# Sequence changes in a minibinder against a Bacteroidales barstar domain protein

The target is a barstar (barnase inhibitor) domain-containing protein from a Bacteroidales bacterium.

Target sequence: MIFEIRREILGCELQNYDKRKTRFVFIGPDLTDKHSLLKIISDELGFPDYFGFNWDALDECLRDLHWLTENYVVFVINEKNRILSKEPIGQKNVFFSCLNDASDFWDNINDALESRALLSDLVFDVYYVED

Starting binder sequence: QNNFGSVRRFISFFSPEELDAMLNFLPNSIVKLEEELEEEEEKLEEEEEEEGGESRERRIERRRERIEDMEEQLAFKFLDYEMMQEAMAERRQQ

In silico complex, binder last:
């Protein structure tokens, strides 16, 4: 699911996650270029060695995640207008689309599983932190 | 493991003021989980004293699994609390 949240309540909200079963990915303004951003995501989520360091590869991996044992993936996007500052402005929008599309994909799977009385799959949450 | 490295990255994201606020709330979260665990343990004792068949046995097994998961979650909350306290102490030495 996708959230917009004030910085002052973020910590309390994230405390509601079971940290044993959750992968947090913190993205902030220190990630100025595409490769460094994709590297951090790949490292935090344990992407396979064949990861191609491009947006299409990111989209594919975020819809897979079968290698994770955790139940939750939680992206925290701090100061979203200041990330990827060395890239063309459209690259931020492509990145956010990848995250939003992944969140929607997993939400749709979980809704389908619930309506069939099956166990839910991975939960993919994105927090956009308001300035 | 997610574990110490990931928890340190979580802690480094937040300011000392934000960490202090989380440290103030975390004991309440621990107490709440301890109360819920006690309730589950009481229900388990009641179920173990009942007569029943396969339905009772399945309820008991599920409750034991839930209790075990809650115990692990509780242990991790204490670890999380200790790691945040250590991080705050390190920042005060600088």
């Amino acid at each position: 699911m996708i959230f917009e949240i004030r910085r002052e309540i973020l910590g309390c909200e994230l405390q509601n996650y079971d940290k044993r079963k959750t992968r947090f990915v913190f993205i902030g303004p220190d990630l100025t270029d595409k490769h460094s951003l994709l590297k951090i995501i790949s490292d935090e989520l344990g992407f396979p060695d064949y990861f191609g360091f491009n947006w299409d590869a990111l989209d594919e991996c975020l819809r897979d995640l079968h290698w994770l044992t955790e139940n939750y993936v939680v992206f925290v996007i701090n100061e979203k207008n200041r990330i990827l500052s060395k890239e063309p402005i459209g690259q931020k929008n492509v990145f956010f689309s990848c995250l939003n599309d992944a969140s929607d994909f997993w939400d749709n799977i979980n809704d389908a599983l619930e309506s069939r009385a099956l166990l839910s799959d991975l939960v993919f949450d994105v927090y956009y932190v308001e300035d | 493991q997610n574990n110490f490295g990931s928890v340190r990255r979580f802690i480094s994201f937040f300011s000392p003021e934000e960490l202090d606020a989380m440290l103030n709330f975390l004991p309440n979260s621990i107490v709440k989980l301890e109360e819920e665990l006690e309730e589950e343990e009481e229900k388990l004792e009641e179920e173990e004293e009942e007569e029943g068949g396969e339905s009772r046995e399945r309820r008991i097994e599920r409750r034991r699994e839930r209790i075990e998961d809650m115990e692990e979650q509780l242990a991790f909350k204490f670890l999380d609390y200790e790691m945040m306290q250590e991080a705050m102490a390190e920042r005060r030495q600088q």

All structures and binding outcomes described here are computed predictions, not laboratory measurements.

Trial 1. F13W and E18F are made together. Binder F13, in helix 1, packs against target R7, L10, F26, V76 and N78, and E18, in helix 2, forms a salt bridge with target R7. According to the model, the pair likely diminishes binding severely, and no reliable complex emerges. Tryptophan may crowd the F13 site, and phenylalanine cannot form the salt bridge, but the two effects are not separated.

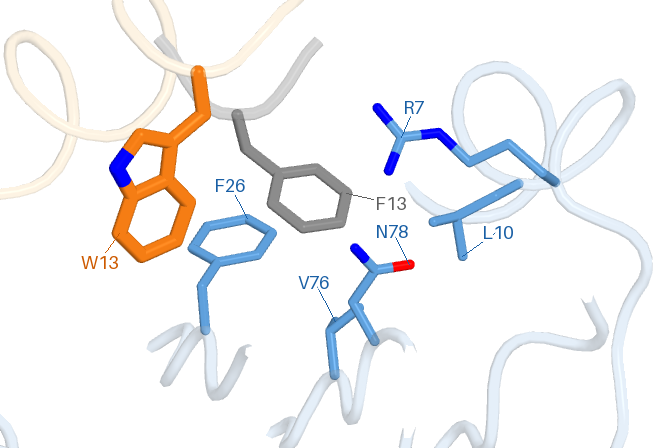
F13W superimposed on the earlier pose beside target R7, L10, F26, V76 and N78, with the old side chain gray, the new one orange and target residues blue. Only one of the repeated predictions is pictured each time, with dashes for its possible hydrogen bonds; only those that persist from model to model count as bonds in the text.

Trial 2. E72R and K77F alter helix 3, where binder E72 pairs with target R20 and K77 grazes target Q15. With these changes, the binder likely ranks far below the parent sequence. Its placement is uncertain. Arginine would turn attraction to R20 into repulsion, although K77F may also contribute.

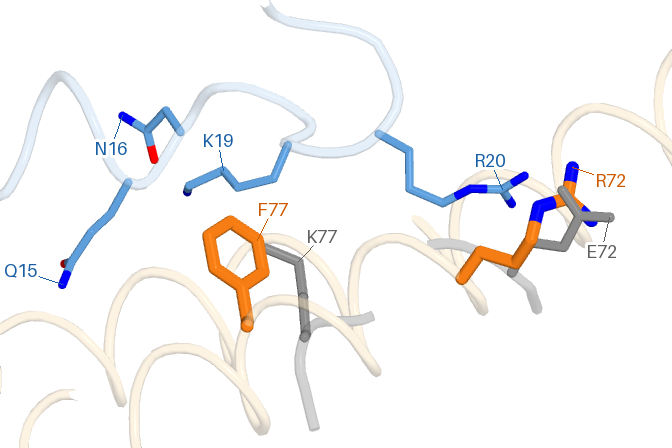
E72R and K77F near target Q15, N16, K19 and R20.

Trial 3. N3P, S6M and F25Y are combined. Binder N3 and S6, in helix 1, have no persistent target contact, while F25, in helix 2, rests on target C12. The variant gains predicted affinity and becomes the parent sequence. P3 now packs against target R20, M6 reaches target K19, R23 and F24, and Y25 stays on C12. Added nonpolar contact from helix 1 is a plausible cause, though no change is tested alone.

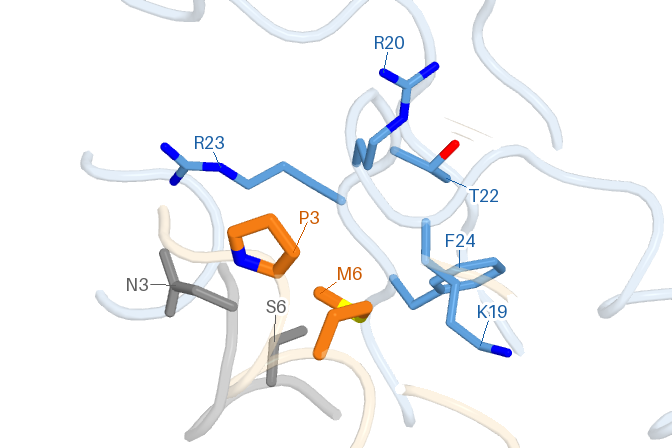
S6M and N3P near target K19, R20, T22, R23 and F24.

Trial 4. P3E replaces the binder proline lying on target R20, and A21F enlarges a helix 2 residue that just reaches target C12. Upon these changes, the complex is predicted to form less readily. E3 has no stable contact, and the binder docks differently, with F21 against target L14, Q15, K19, F24 and F26. Binder F10 covers most of that patch in the parent sequence, so the new ring may compete with it.

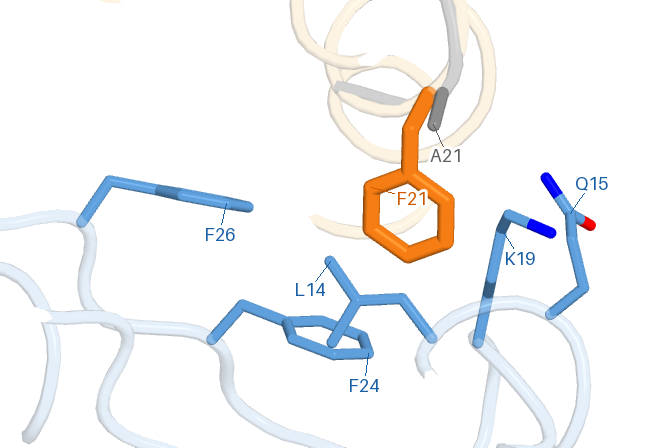
A21F in superimposed binders, with target L14, Q15, K19, F24 and F26.

Trial 5. Q1A changes the binder's first residue, which brushes target R23 and E70, and F13L changes the ring seated among target R7, L10, F26, V76 and N78. The pair greatly weakens predicted binding. The model finds no dependable binding mode. F13L is the likelier cause, since leucine is hydrophobic but lacks the ring's broad, flat face.

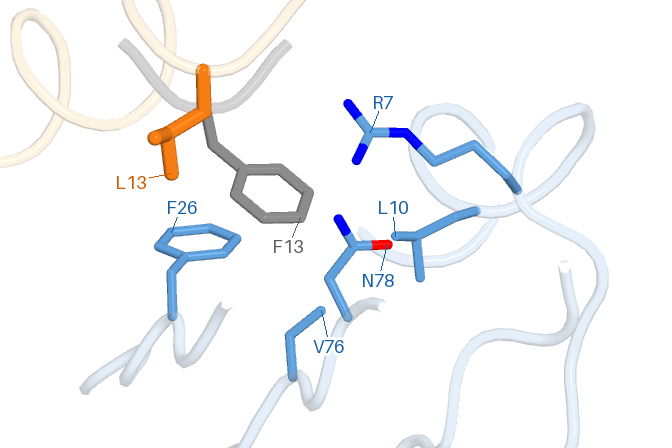
F13L superimposed on the earlier pose, with target R7, L10, F26, V76 and N78.

Trial 6. F10R, E18A and Q73P affect one helix each. Binder F10 packs on target L14, K19, F24 and F26, E18 pairs with target R7, and Q73 contacts target D18. The model indicates that the combination likely diminishes binding sharply, and it cannot place the binder with confidence. A charge on a largely hydrophobic patch, a lost salt bridge and a proline within a helix could each be responsible.

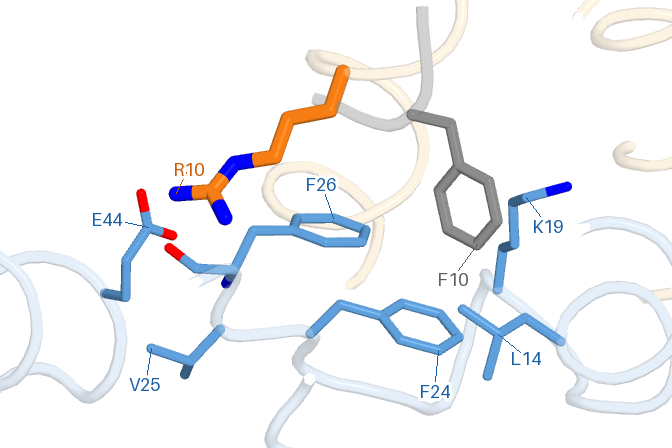
F10R superimposed on the earlier pose, with target L14, K19, F24 and F26.

Trial 7. P3N and M6S restore two starting residues, replacing the binder side chains that meet target R20 and target K19, R23 and F24, respectively. With this reversion, the binder likely ranks below the parent sequence. N3 only skims target K19, S6 only skims target T22 and F24, and binder Q73 loses its packing on target D18. Because Y25 is retained, the result supports a contribution from P3, M6 or both.

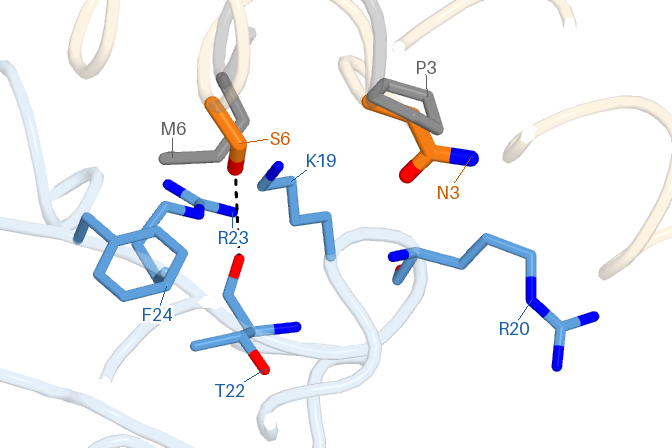
M6S and P3N near target K19, R20, T22, R23 and F24.

Trial 8. V7Q, F10Y and F76Y are combined. Binder V7 lightly touches target K19, F10 covers target L14, K19, F24 and F26, and F76, in helix 3, lies on target K19 and R20. The variant loses predicted affinity. Both tyrosines keep their partners, but Q7 has none. Binder M22 gains a backbone hydrogen bond to target Q15, while binder M6, R9 and Q73 lose packing on target F24, F26 and D18, respectively. The added polar groups may disturb the fit of neighboring residues.

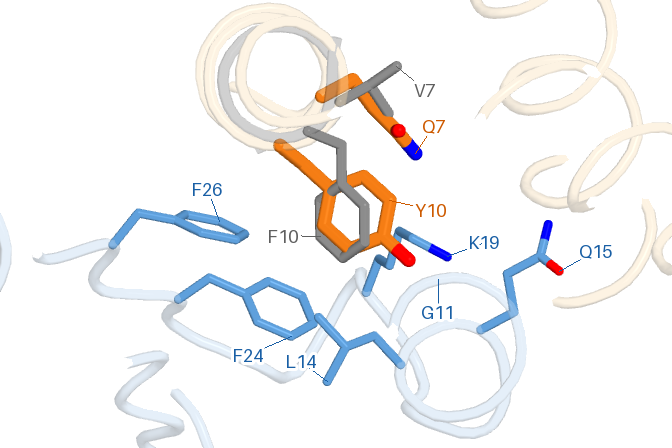
F10Y and V7Q near target L14, Q15, K19, F24 and F26.

Trial 9. F13W is paired with Q73N. Binder F13 occupies the site lined by target R7, L10, F26, V76 and N78, and Q73 rests on target D18. Upon these changes, the modelled complex forms far less readily, with no well-defined arrangement. The change shared with trial 1 is F13W, which suggests that tryptophan is too large here.

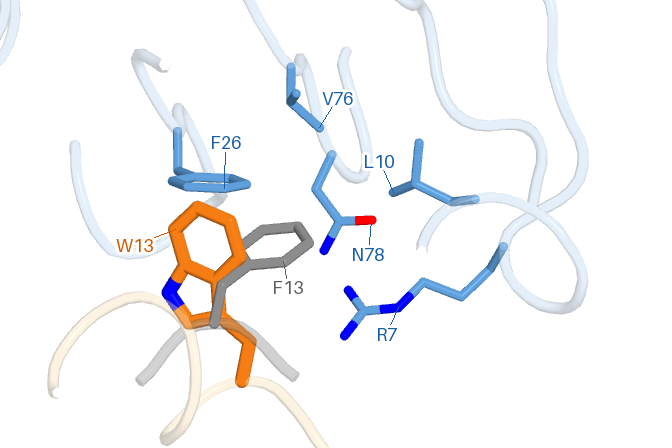
F13W superimposed on the earlier pose, with target R7, L10, F26, V76 and N78.

Trial 10. Q1S shortens the binder residue grazing target R23 and E70, and P16L replaces a helix 2 proline with no regular target contact. The pair improves predicted binding, and both changes are carried forward. S1 remains peripheral, now also brushing target T69, and L16 still has no steady partner. These contacts do not explain the gain.

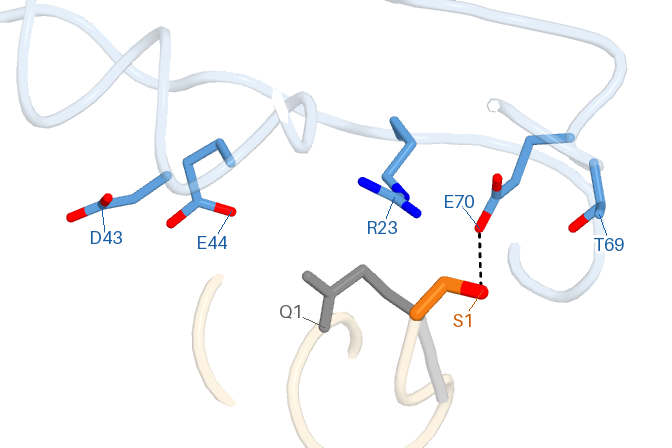
Q1S near target R23, T69 and E70.

Trial 11. S1A, F13L and F76L are made together. Binder S1 skims target R23, T69 and E70, F13 fills its site beside target L10 and F26, and F76 packs on target K19 and R20. By the model's account, the set likely diminishes binding greatly. The binder shifts: A1 makes no lasting contact, L13 keeps only target F26, and L76 just reaches target D18 and R20. Packing by binder M6 on target R23 and F24, and by binder R9 on target E44, also disappears. The leucines probably cannot cover the surfaces that the rings do.

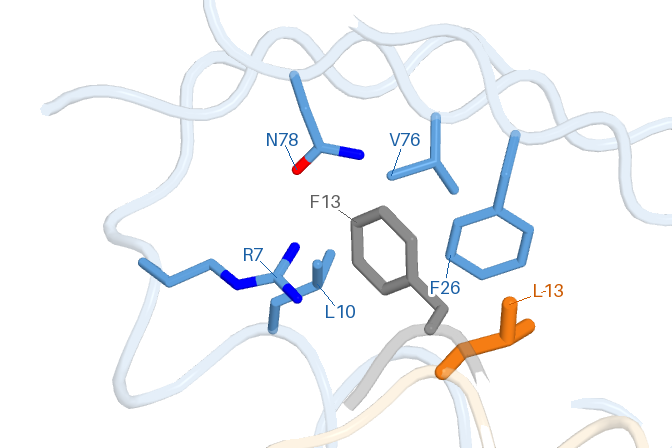
F13L with target R7, L10, F26, V76 and N78.

Trial 12. F76W alone enlarges the binder ring lying on target K19 and R20. With F76W, the binder likely ranks below the parent sequence. W76 packs on R20 but no longer on K19, while binder E72 gains packing on R20. Phenylalanine appears better shaped to span the aliphatic stems of both basic side chains.

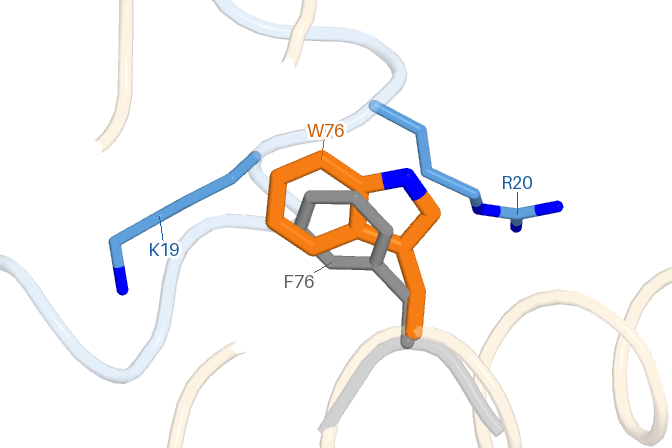
F76W with target K19 and R20.

Trial 13. S29L changes a helix 2 serine that has no consistent contact with the target. The S29L variant gains predicted affinity and becomes the parent sequence. Binder L29 packs against target Q15. The longer, nonpolar side chain probably extends the interface, and leucine also suits a helix better than serine does.

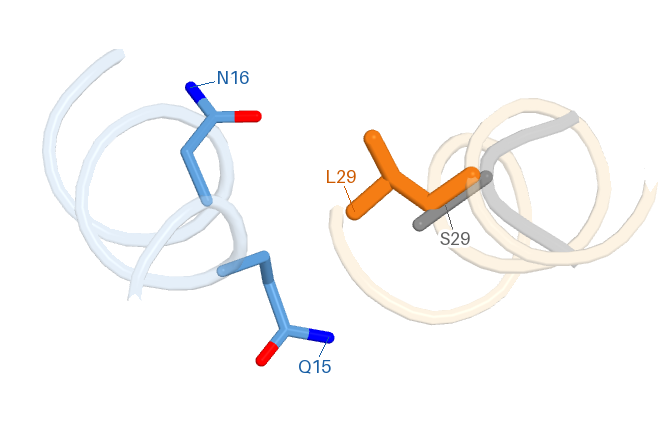
S29L near target Q15 and N16.

Trial 14. Q73N and D80E alter helix 3, where binder Q73 now packs on target D18 and R20, and D80 forms a salt bridge with target K19. Upon these changes, the complex is expected to form more readily, and both are kept. N73 retains D18 and E80 retains the salt bridge. Binder V7 gains packing on K19, and binder K77 gains hydrogen bonds to the backbone of target Q15 and Y17. The altered side-chain lengths may let helix 3 settle more favorably. The acceptance of N73 here also points to F13W as the cause in trial 9.

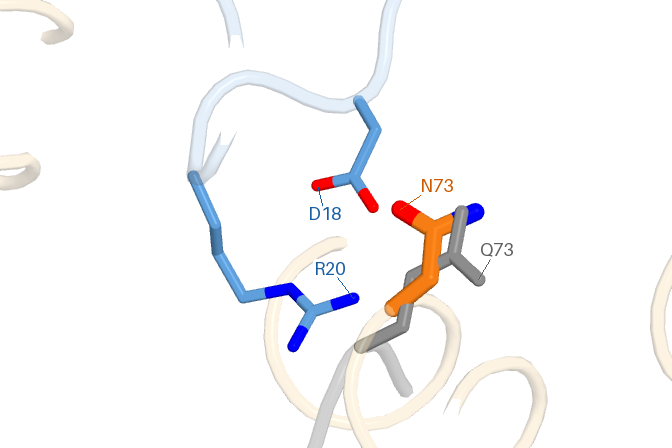
Q73N with target D18 and R20.

Trial 15. F10K is combined with D69S. Binder F10 sits on target L14, K19, F24 and F26, and D69, in helix 3, forms salt bridges with target R20 and K21, despite lying near the like-charged target D18. The pair weakens predicted binding by a wide margin. The binder adopts another orientation, with K10 on target D30 and S69 grazing target K39 and D43. Losing both a hydrophobic anchor and a charge anchor probably unseats it.

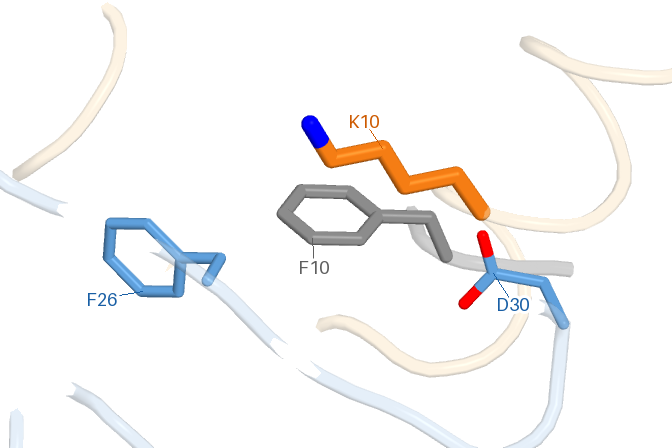
F10K in superimposed binders, with target F26 and D30.

Trial 16. F13Y alone adds a hydroxyl to the binder ring enclosed by target R7, L10, F26, V76 and N78. The model suggests that F13Y likely diminishes binding drastically, and it yields no credible complex. The site may have neither room nor a hydrogen-bonding partner for the hydroxyl. Together with the tryptophan and leucine variants, this implies a close fit to phenylalanine.

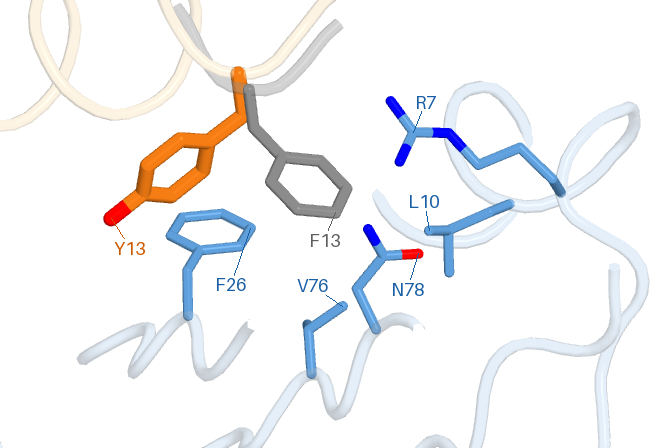
F13Y superimposed on the earlier pose, with target R7, L10, F26, V76 and N78.

Trial 17. L26S replaces a helix 2 leucine that packs on target Q15. With L26S, the binder likely ranks alongside the parent sequence, which is retained. S26 makes only marginal contact with Q15. Binder M22 and L29 also cover that residue in the parent sequence, which may make L26 dispensable.

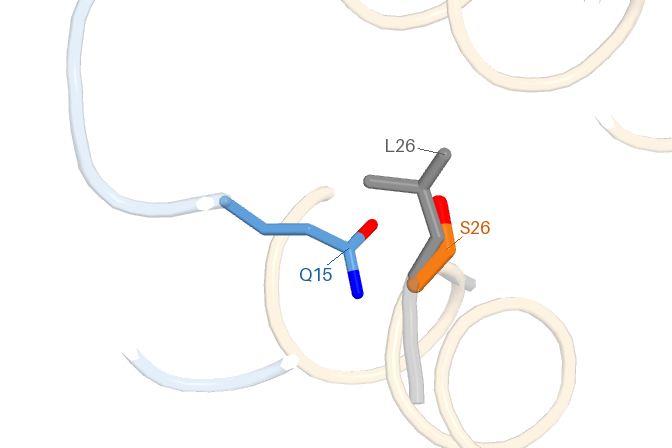
L26S with target Q15.

The best design is that of trial 14, carrying Q1S, N3P, S6M, P16L, F25Y, S29L, Q73N and D80E. Its interface is modelled with confidence, and it ranks far above the starting binder in predicted binding.

Final binder sequence: SNPFGMVRRFISFFSLEELDAMLNYLPNLIVKLEEELEEEEEKLEEEEEEEGGESRERRIERRRERIEDMEENLAFKFLEYEMMQEAMAERRQQ

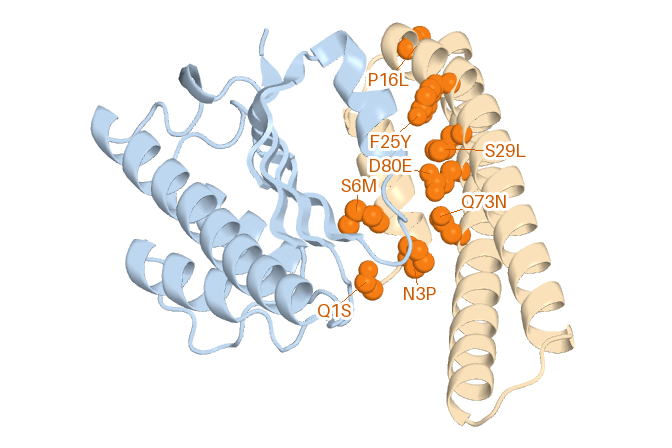
The final complex, with the target pale blue, the binder pale orange and side chains that differ from the start as orange spheres.

The predictions favor a binder anchored by three phenylalanines: F13 among target R7, L10, F26, V76 and N78, F10 on target L14, K19, F24 and F26, and F76 across target K19 and R20. Around these, they favor nonpolar side chains, with binder P3 and M6 near the target's K19 to F24 segment and L29 on target Q15, whereas position 26 tolerates serine. The best design meets the target's basic residues with acids, placing E18 at R7, D69 and E72 at R20 (D69 also at K21), and E80 at K19, although none of these is tested alone. The predictions argue most directly against tyrosine at binder position 13 and tryptophan at 76. Combined changes also argue against tryptophan or leucine at 13, a positive charge at 10 or 72, and a bulky ring at 21.